User: The target is the transcription elongation factor GreB from Oxalobacteraceae: MNKAFVKETNDDDVLPLVPEMPVGVRNYITPDGYRHLQQELQQLLDVARPAAMQMDAADTAMASAQEASLREIEQRIHYLQTRVESAEVVDASVHADGDRIFFGASVDYENTAGETHTATIVGLDELDPAQGRISWLSPLAQSLLGAEEGDTVLLQTPAGPEELHVLTVRYPALG

The starting design is a 75-residue minibinder: EEEEEEEEEIYYKLYLFFPPFEELKKFLEEELEYFSEEELEERIEELEEWYERQYEYYFEELKEEYRRRRRRRRR

Predicted starting complex, target first:
């Protein structure tokens, strides 16, 4: 415990490197999510990295902070390049008239307390728990995938299994 | 006390919405039949580090969202 943590701490206050993309995990993403990744990548390449390079410091403390910022930017660029390259874009609008839950669905469901919630099943890079965007690999998504409107599914929670009733299944429509 | 209940809700939400590490690890182990045991171990460590950063990021994001909700309720 102490040994691993202490050995990994740097005296130069360098931020930890962002790990590589997980290998072997399918990289499903919605069309909108893919565009957002590409937009962030382009912004980093065209704006953030050049700006960080142009702010060369007048003293040692500023130079160290600038180097750390640039490293973070370059790590993010590398991560996004890898994710864009491996992306499997899934256009769920092909399911617009269906009632079965696949990747990209927005699902309204009711728990045993009678509360209604909405979850949208997306890729790992699109996760947004505050907005109800859940990873397709999450326990909630895994309980819902493959079900249809009107089905009852079983969600495993730390407090035990919980029944969820699928109310509606919606997909993005092309406008 | 209110913060303790809030953190329990955040933890529960992350459990439901965020992929469990063991499922990601299983996929990694199944897809890496061409790697040595040393390479597999290294990749699992990378996955674990990535997982911990993502989990921490989303925990803090939800915590900030709950603070915004409290501010709106107080007016």
């Amino acid at each position: 415990m102490n040994k691993a943590f202490v050995k990994e701490t740097n005296d130069d206050d360098v931020l930890p490197l962002v790990p590589e993309m997980p290998v072997g995990v399918r990289n499903y993403i919605t069309p909108d999510g893919y565009r957002h990744l590409q937009q962030e990548l382009q912004q980093l390449l065209d704006v953030a990295r050049p700006a960080a390079m142009q702010m060369d410091a007048a003293d040692t403390a500023m130079a160290s902070a600038q180097e750390a910022s640039l490293r973070e930017i370059e790590q993010r660029i590398h991560y996004l390049q890898t994710r864009v390259e491996s992306a499997e874009v899934v256009d769920a609008s092909v399911h617009a008239d269906g009632d079965r839950i696949f990747f990209g669905a927005s699902v309204d469901y009711e728990n045993t307390a009678g509360e209604t919630h909405t979850a949208t099943i997306v890729g790992l890079d699109e996760l947004d728990p505050a907005q109800g965007r859940i990873s397709w690999l999450s326990p909630l998504a895994q309980s819902l995938l493959g079900a249809e409107e009107g089905d009852t599914v079983l969600l495993q929670t730390p407090a035990g299994p919980e029944e969820l009733h699928v109310l509606t299944v919606r997909y993005p429509a092309l406008g | 006390e209110e913060e303790e209940e809030e953190e329990e809700e955040i933890y529960y939400k992350l459990y439901l919405f965020f992929p469990p590490f063991e499922e990601l690890k299983k996929f990694l182990e199944e897809e890496l039949e061409y790697f040595s045991e040393e390479e597999l171990e290294e990749r699992i460590e990378e996955l674990e580090e990535w997982y911990e950063r993502q989990y921490e990021y989303y925990f803090e994001e939800l915590k900030e969202e709950y603070r915004r909700r409290r501010r709106r309720r107080r007016r």

Where does it sit?

Expert: Its first helix and the following loop lie against a largely nonpolar surface that includes target Leu124, Pro129, Leu137, Pro139 and Pro158. Its other helices cover the target loop from Pro19 to Val25, and the third also reaches target Ala130. These structures, and every verdict on binding, are computed rather than measured.

User: Does changing binder tyrosine 15 to valine improve or worsen binding?

Expert: Neither; the prediction looks neutral, and the working design stays unchanged. Tyr15 rests against target Pro139, Thr157 and Pro158 and hydrogen-bonds to the Gln156 backbone. The variant cannot be placed reliably, so contacts don't explain the tolerance.

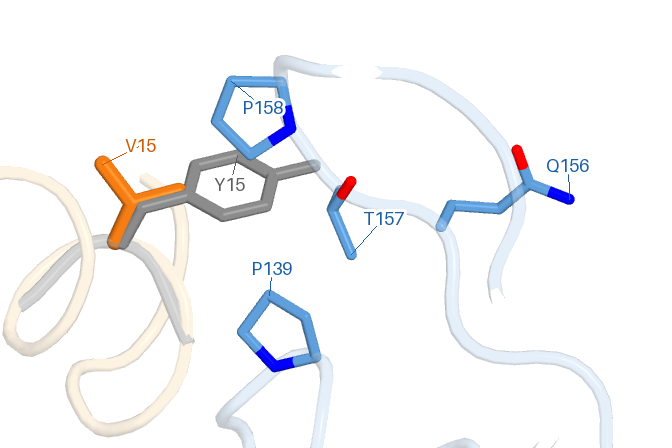
Binder tyrosine 15 (gray) to valine (orange), with target Pro139, Gln156, Thr157 and Pro158 in blue. Here and below, any dashes link polar atoms that lie close in one sampled model; a bond that most other predictions lack is treated as absent in the text.

User: So if I change phenylalanine 27 to methionine and glutamate 46 to methionine, does binding go down?

Expert: No, predicted binding rises sharply, and both enter the working design. Met27 meets target Val25 and Leu137, as phenylalanine does. Binder position 46 goes from grazing target Pro19 to grazing Glu20. Flexible packing or the removal of a negative charge may help, but neither substitution can be credited alone.

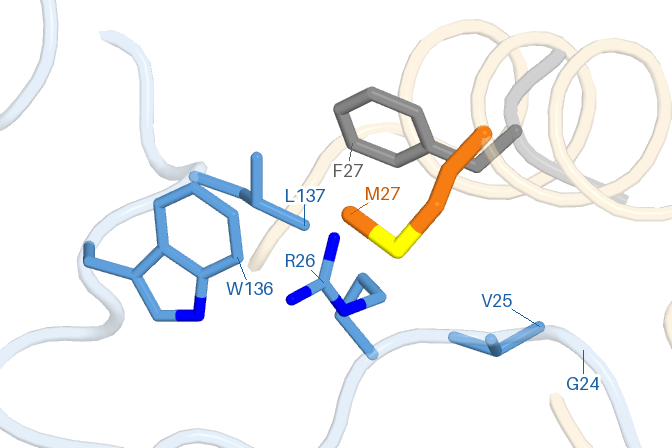
Phenylalanine 27 to methionine, beside target Val25, Trp136 and Leu137.

User: Following proline 19 to isoleucine, how does the binder compare with the working design?

Expert: It is predicted to bind far worse. The binder's Pro19 nestles against target Leu124, Ser135 and Leu137, while the variant has no dependable placement. Proline's rigid ring probably shapes the binder loop to fit.

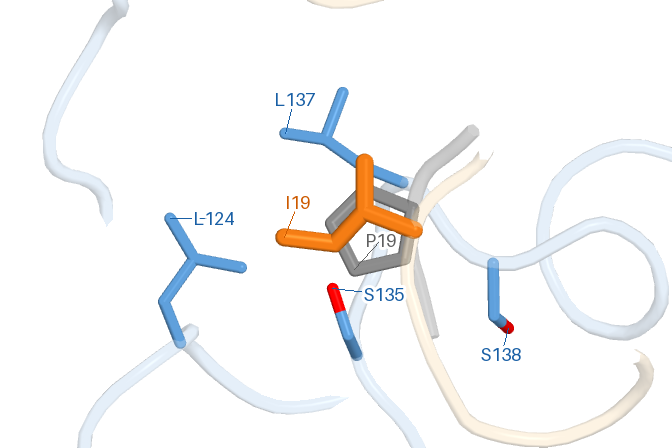
Binder proline 19 to isoleucine, near target Leu124, Ser135 and Leu137.

User: Does leucine 28 to lysine help or hurt?

Expert: It hurts predicted binding badly. Leu28 lies against target Pro22, and the variant's position is uncertain. A charged group is probably costly against that nonpolar ring.

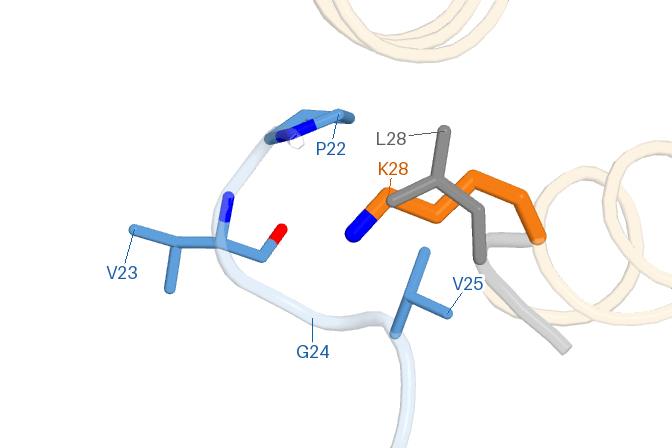
Leucine 28 to lysine, overlaid on the earlier pose beside target Pro22 through Val25.

User: If I change leucine 16 to tryptophan, does binding drop?

Expert: Yes, steeply, in the prediction. Leu16 touches target Leu155 while its backbone hydrogen-bonds to target Ser138 and Leu140. No trustworthy arrangement emerges with tryptophan, whose bulk may force those bonds apart.

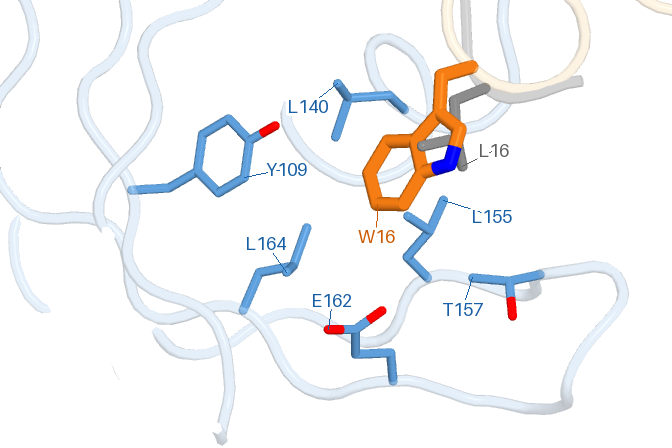
Leucine 16 to tryptophan, among target Leu140, Leu155 and Thr157.

User: How does the variant with phenylalanine 18 to tyrosine compare?

Expert: It is expected to bind worse, so Phe18 stays. Both rings contact target Leu127. The added hydroxyl may be awkward to bury, though the contacts show no clear cause.

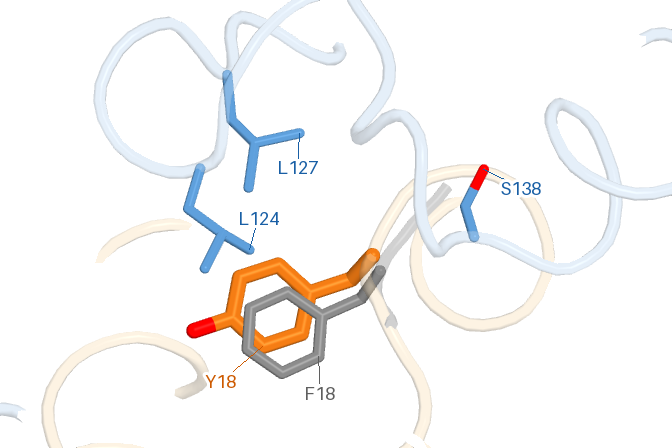
Phenylalanine 18 to tyrosine, near target Leu124, Leu127 and Ser138.

User: Can you tell me whether arginine 53 to alanine improves or worsens binding?

Expert: It improves predicted binding and joins the working design. Arginine only brushes target Pro19, whereas alanine settles against it. A methyl group plausibly suits that ring better than a long, charged chain does.

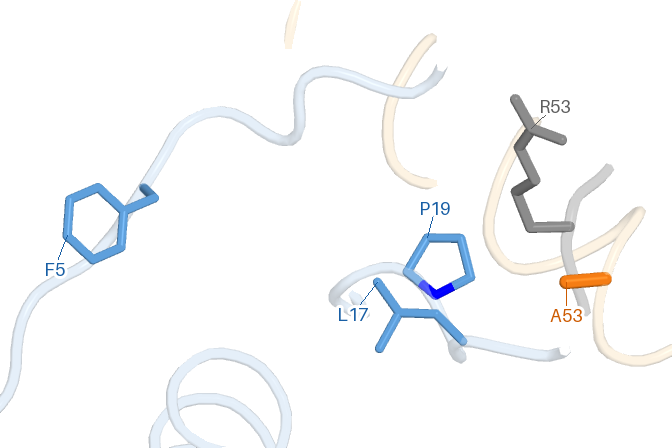
Arginine 53 to alanine, with target Phe5, Leu17 and Pro19.

User: So if I introduce leucine 62 to glycine, does binding go down?

Expert: Yes, computed binding falls a long way. Leu62 covers target Pro129 and Ala130, and the variant cannot be positioned with confidence. Glycine removes the packing side chain and may also loosen the third helix.

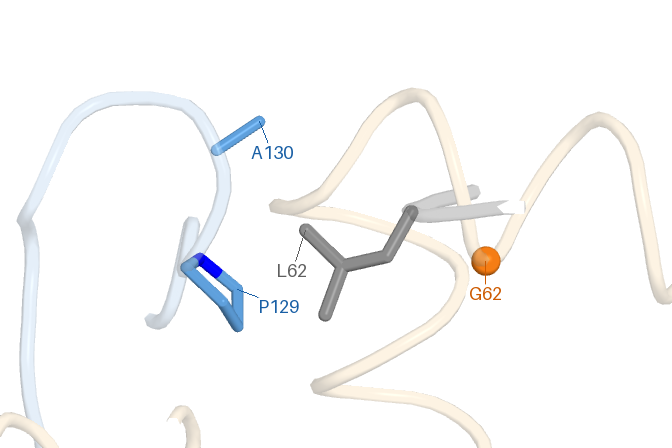
Leucine 62 to glycine, overlaid on the earlier pose beside target Pro129 and Ala130.

User: After arginine 43 to glutamine, how does the binder compare?

Expert: It is predicted to bind comparably, so Arg43 stays. Its contact with target Pro22 becomes marginal with glutamine. Binder Trp50 gains target Leu124, while binder Tyr12 and Leu28 lose target Pro158 and Val25, respectively. These shifts may cancel.

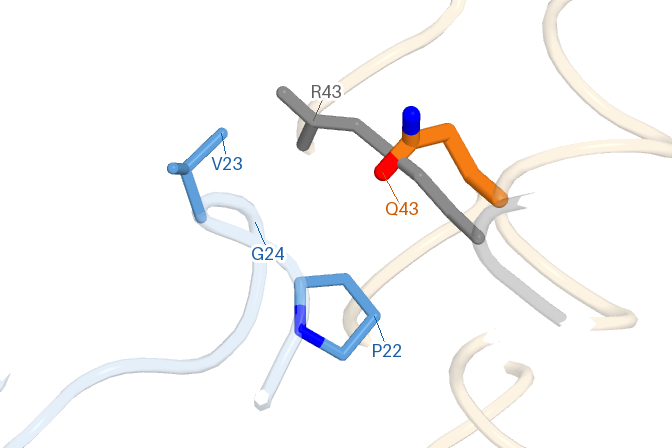
Arginine 43 to glutamine, beside target Pro22, Val23 and Gly24.

User: Is arginine 43 to alanine better or worse?

Expert: Neither, by the prediction, and it isn't kept. Contact with target Pro22 fades again, and binder Trp50 again picks up target Leu124. Arginine's length and charge seem dispensable here.

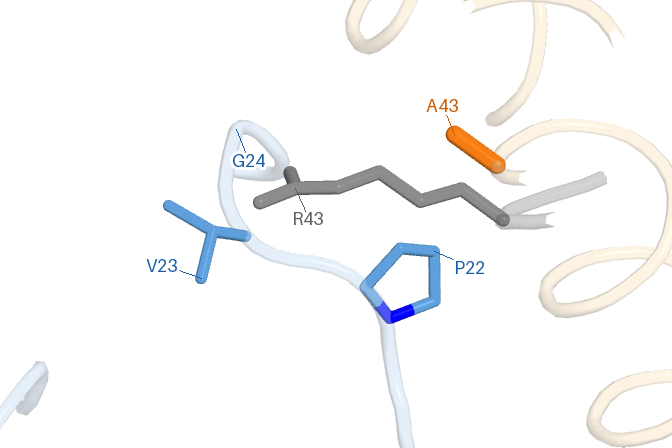
Arginine 43 to alanine, beside target Pro22, Val23 and Gly24.

User: Does binding fall if I change tyrosine 58 to glutamine?

Expert: No, predicted binding goes up, and Gln58 is carried forward. Tyrosine contacts target Leu127 and Pro129 and hydrogen-bonds to the Leu127 backbone. Glutamine retains only the Pro129 contact, which leaves the gain unexplained.

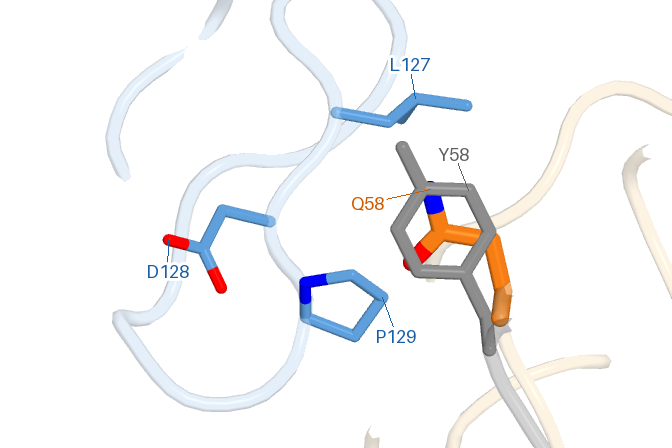
Tyrosine 58 to glutamine, near target Leu127, Asp128 and Pro129.

User: Following phenylalanine 17 to threonine, how does the binder fare?

Expert: It is predicted to bind better and becomes the working design. Threonine preserves the packing against target Pro129 and Ile134 and the backbone hydrogen bond with Ser135. Contact with target Leu140 disappears, and binder Gln58 leaves target Pro129. A compact, branched side chain may fit more easily where the two backbones meet.

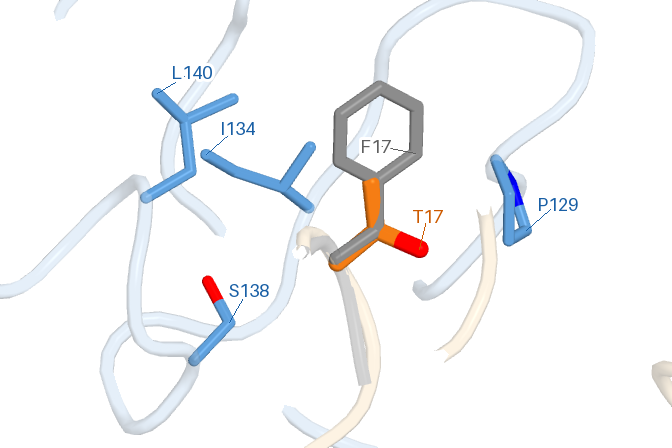
Phenylalanine 17 to threonine, among target Pro129, Ile134 and Leu140.

User: Does glutamate 31 to asparagine strengthen or weaken binding?

Expert: Neither; modelled binding is similar, and Glu31 remains. Both residues lie against target Gly24. Asparagine adds a hydrogen bond to its backbone, and binder Gln58 adds one to the backbone of target Leu127. Such bonds may merely replace bonds to water.

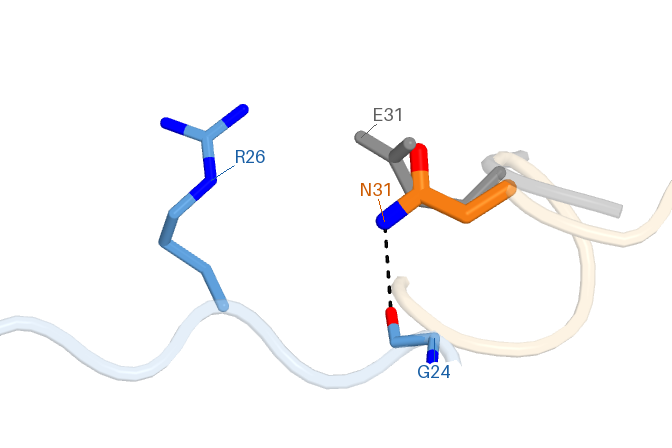
Glutamate 31 to asparagine, beside target Gly24 and Arg26.

User: If I combine threonine 17 to serine with arginine 43 to leucine, does binding go down?

Expert: Yes, it is expected to drop. Serine keeps threonine's contacts, and leucine still meets target Pro22. Binder Leu16 gains packing against target Leu140, but binder Tyr12 loses target Pro158, and binder Leu28 loses target Gly24 and Val25. Those losses may matter, though neither substitution is tested alone.

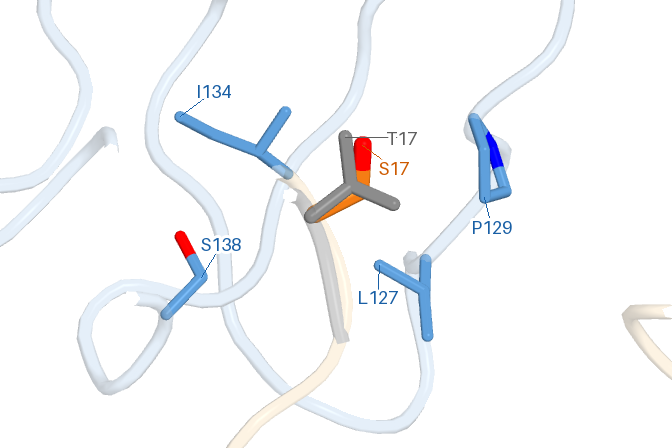
Threonine 17 to serine, near target Pro129, Ile134 and Ser138.

User: With leucine 14 to lysine and tyrosine 15 to leucine, how does the variant compare?

Expert: Its predicted binding is much worse. Binder position 14 goes from skimming target Pro129 to having no consistent contact. Leu15 only grazes target Pro139 and Pro158 and loses tyrosine's contacts with Gln156 and Thr157, although binder Leu16 picks up the latter. Since valine at 15 is tolerated in the starting design, losing the ring may not be the whole explanation.

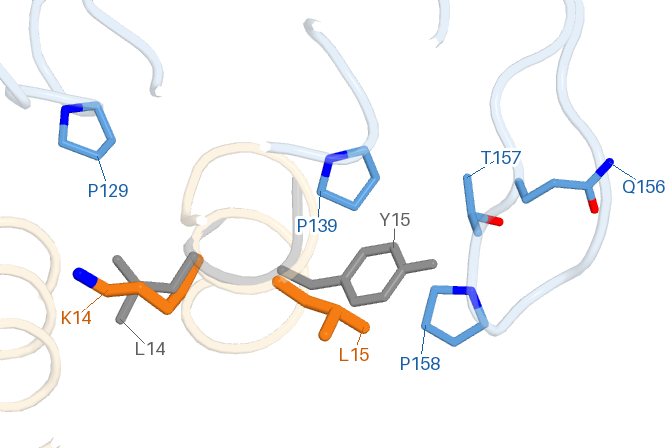
Leucine 14 to lysine and tyrosine 15 to leucine, with target Pro129, Pro139 and Pro158.

User: Does glutamate 49 to arginine improve or worsen things?

Expert: It looks neutral in the prediction and isn't adopted. Packing against target Pro19 dwindles, while binder Gln58 gains a hydrogen bond to the backbone of target Leu127. The sign of this charge appears to matter little.

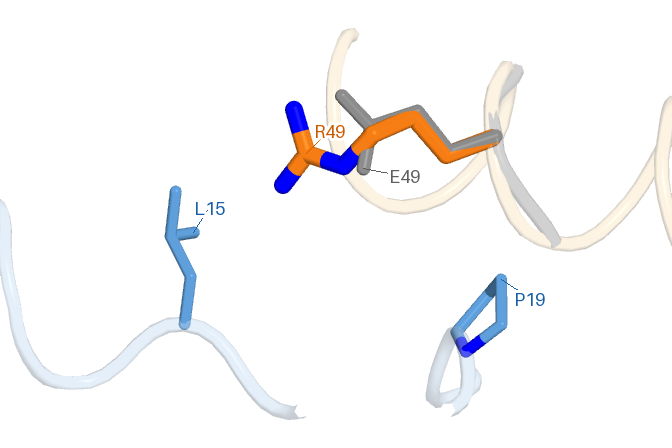
Glutamate 49 to arginine, near target Leu15 and Pro19.

User: So if I introduce tyrosine 15 to lysine and leucine 28 to isoleucine, does binding decline?

Expert: Yes, computed binding drops. Of tyrosine's partners, lysine keeps only target Pro158, whereas isoleucine preserves leucine's contacts with target Pro22, Gly24 and Val25. Binder Leu16 gains target Thr157, but binder Trp50 loses target Glu20 and its hydrogen bond to target Tyr79. The thinner packing may be responsible.

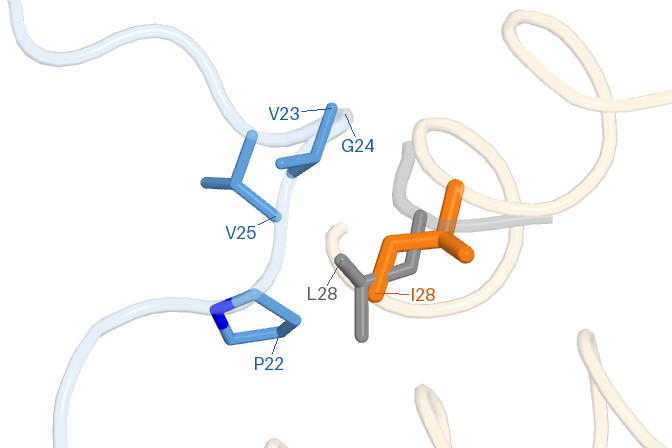
Leucine 28 to isoleucine in the paired variant, beside target Pro22 through Val25.

User: And how does leucine 28 to isoleucine compare on its own?

Expert: It is predicted to bind comparably, so Leu28 stays. Isoleucine holds target Pro22 and Val25 but loses Gly24. Binder Leu47 loses target Met21, and binder Gln58 gains a hydrogen bond to the backbone of target Leu127. This points to Lys15, alone or in combination, as the previous variant's liability.

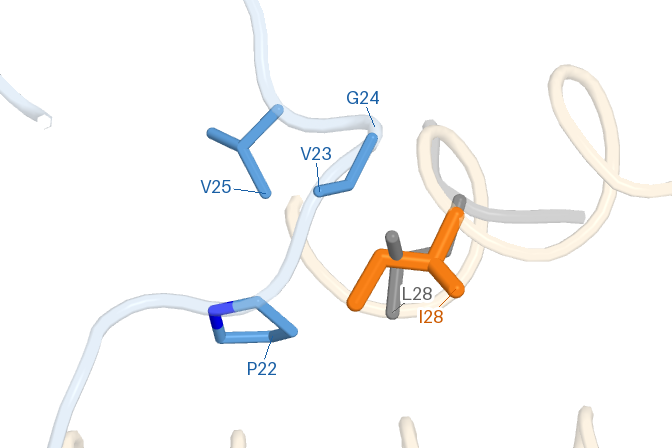
Leucine 28 to isoleucine alone, beside target Pro22 through Val25.

User: Which design comes out best overall?

Expert: The one carrying Thr17, Met27, Met46, Ala53 and Gln58, which has a confidently modelled interface and is predicted to bind far better than the start: EEEEEEEEEIYYKLYLTFPPFEELKKMLEEELEYFSEEELEERIEMLEEWYEAQYEYQFEELKEEYRRRRRRRRR

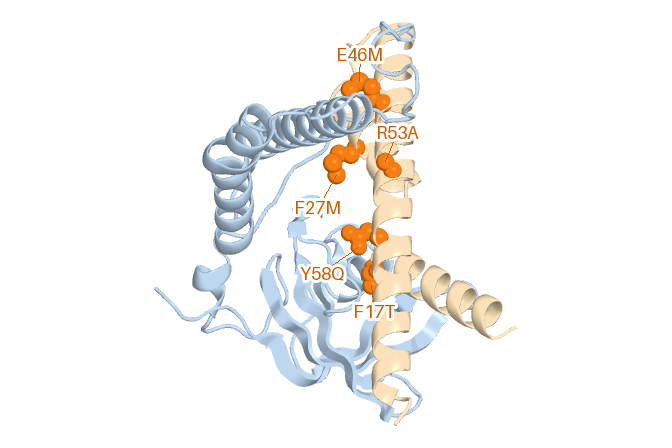
The final complex, with the target pale blue, the binder pale orange and the substituted side chains as orange spheres.

User: What does this target want from a binder?

Expert: The predictions favor close, mostly nonpolar packing centered on binder positions 16 to 19. Leu16 and a compact Thr17 supply backbone hydrogen bonds to target Ser135, Ser138 and Leu140, while binder Phe18 and Pro19 cover target Leu124, Leu127 and Leu137.

Around that core, they favor leucine at binder position 62 against target Pro129, leucine or isoleucine at 28 against target Pro22, and a small alanine at 53 against target Pro19. They also prefer the methionine pair at 27 and 46, and glutamine over tyrosine at 58. Binder Trp50 makes broad contact but is never varied, and positions 31, 43 and 49 tolerate the single substitutions tried.

In the binder, the predictions argue against tryptophan's bulk at 16, an added hydroxyl at 18, isoleucine at 19, lysine's charge at 28 and glycine at 62. They also disfavor the pairs Ser17 with Leu43, Lys14 with Leu15, and Lys15 with Ile28.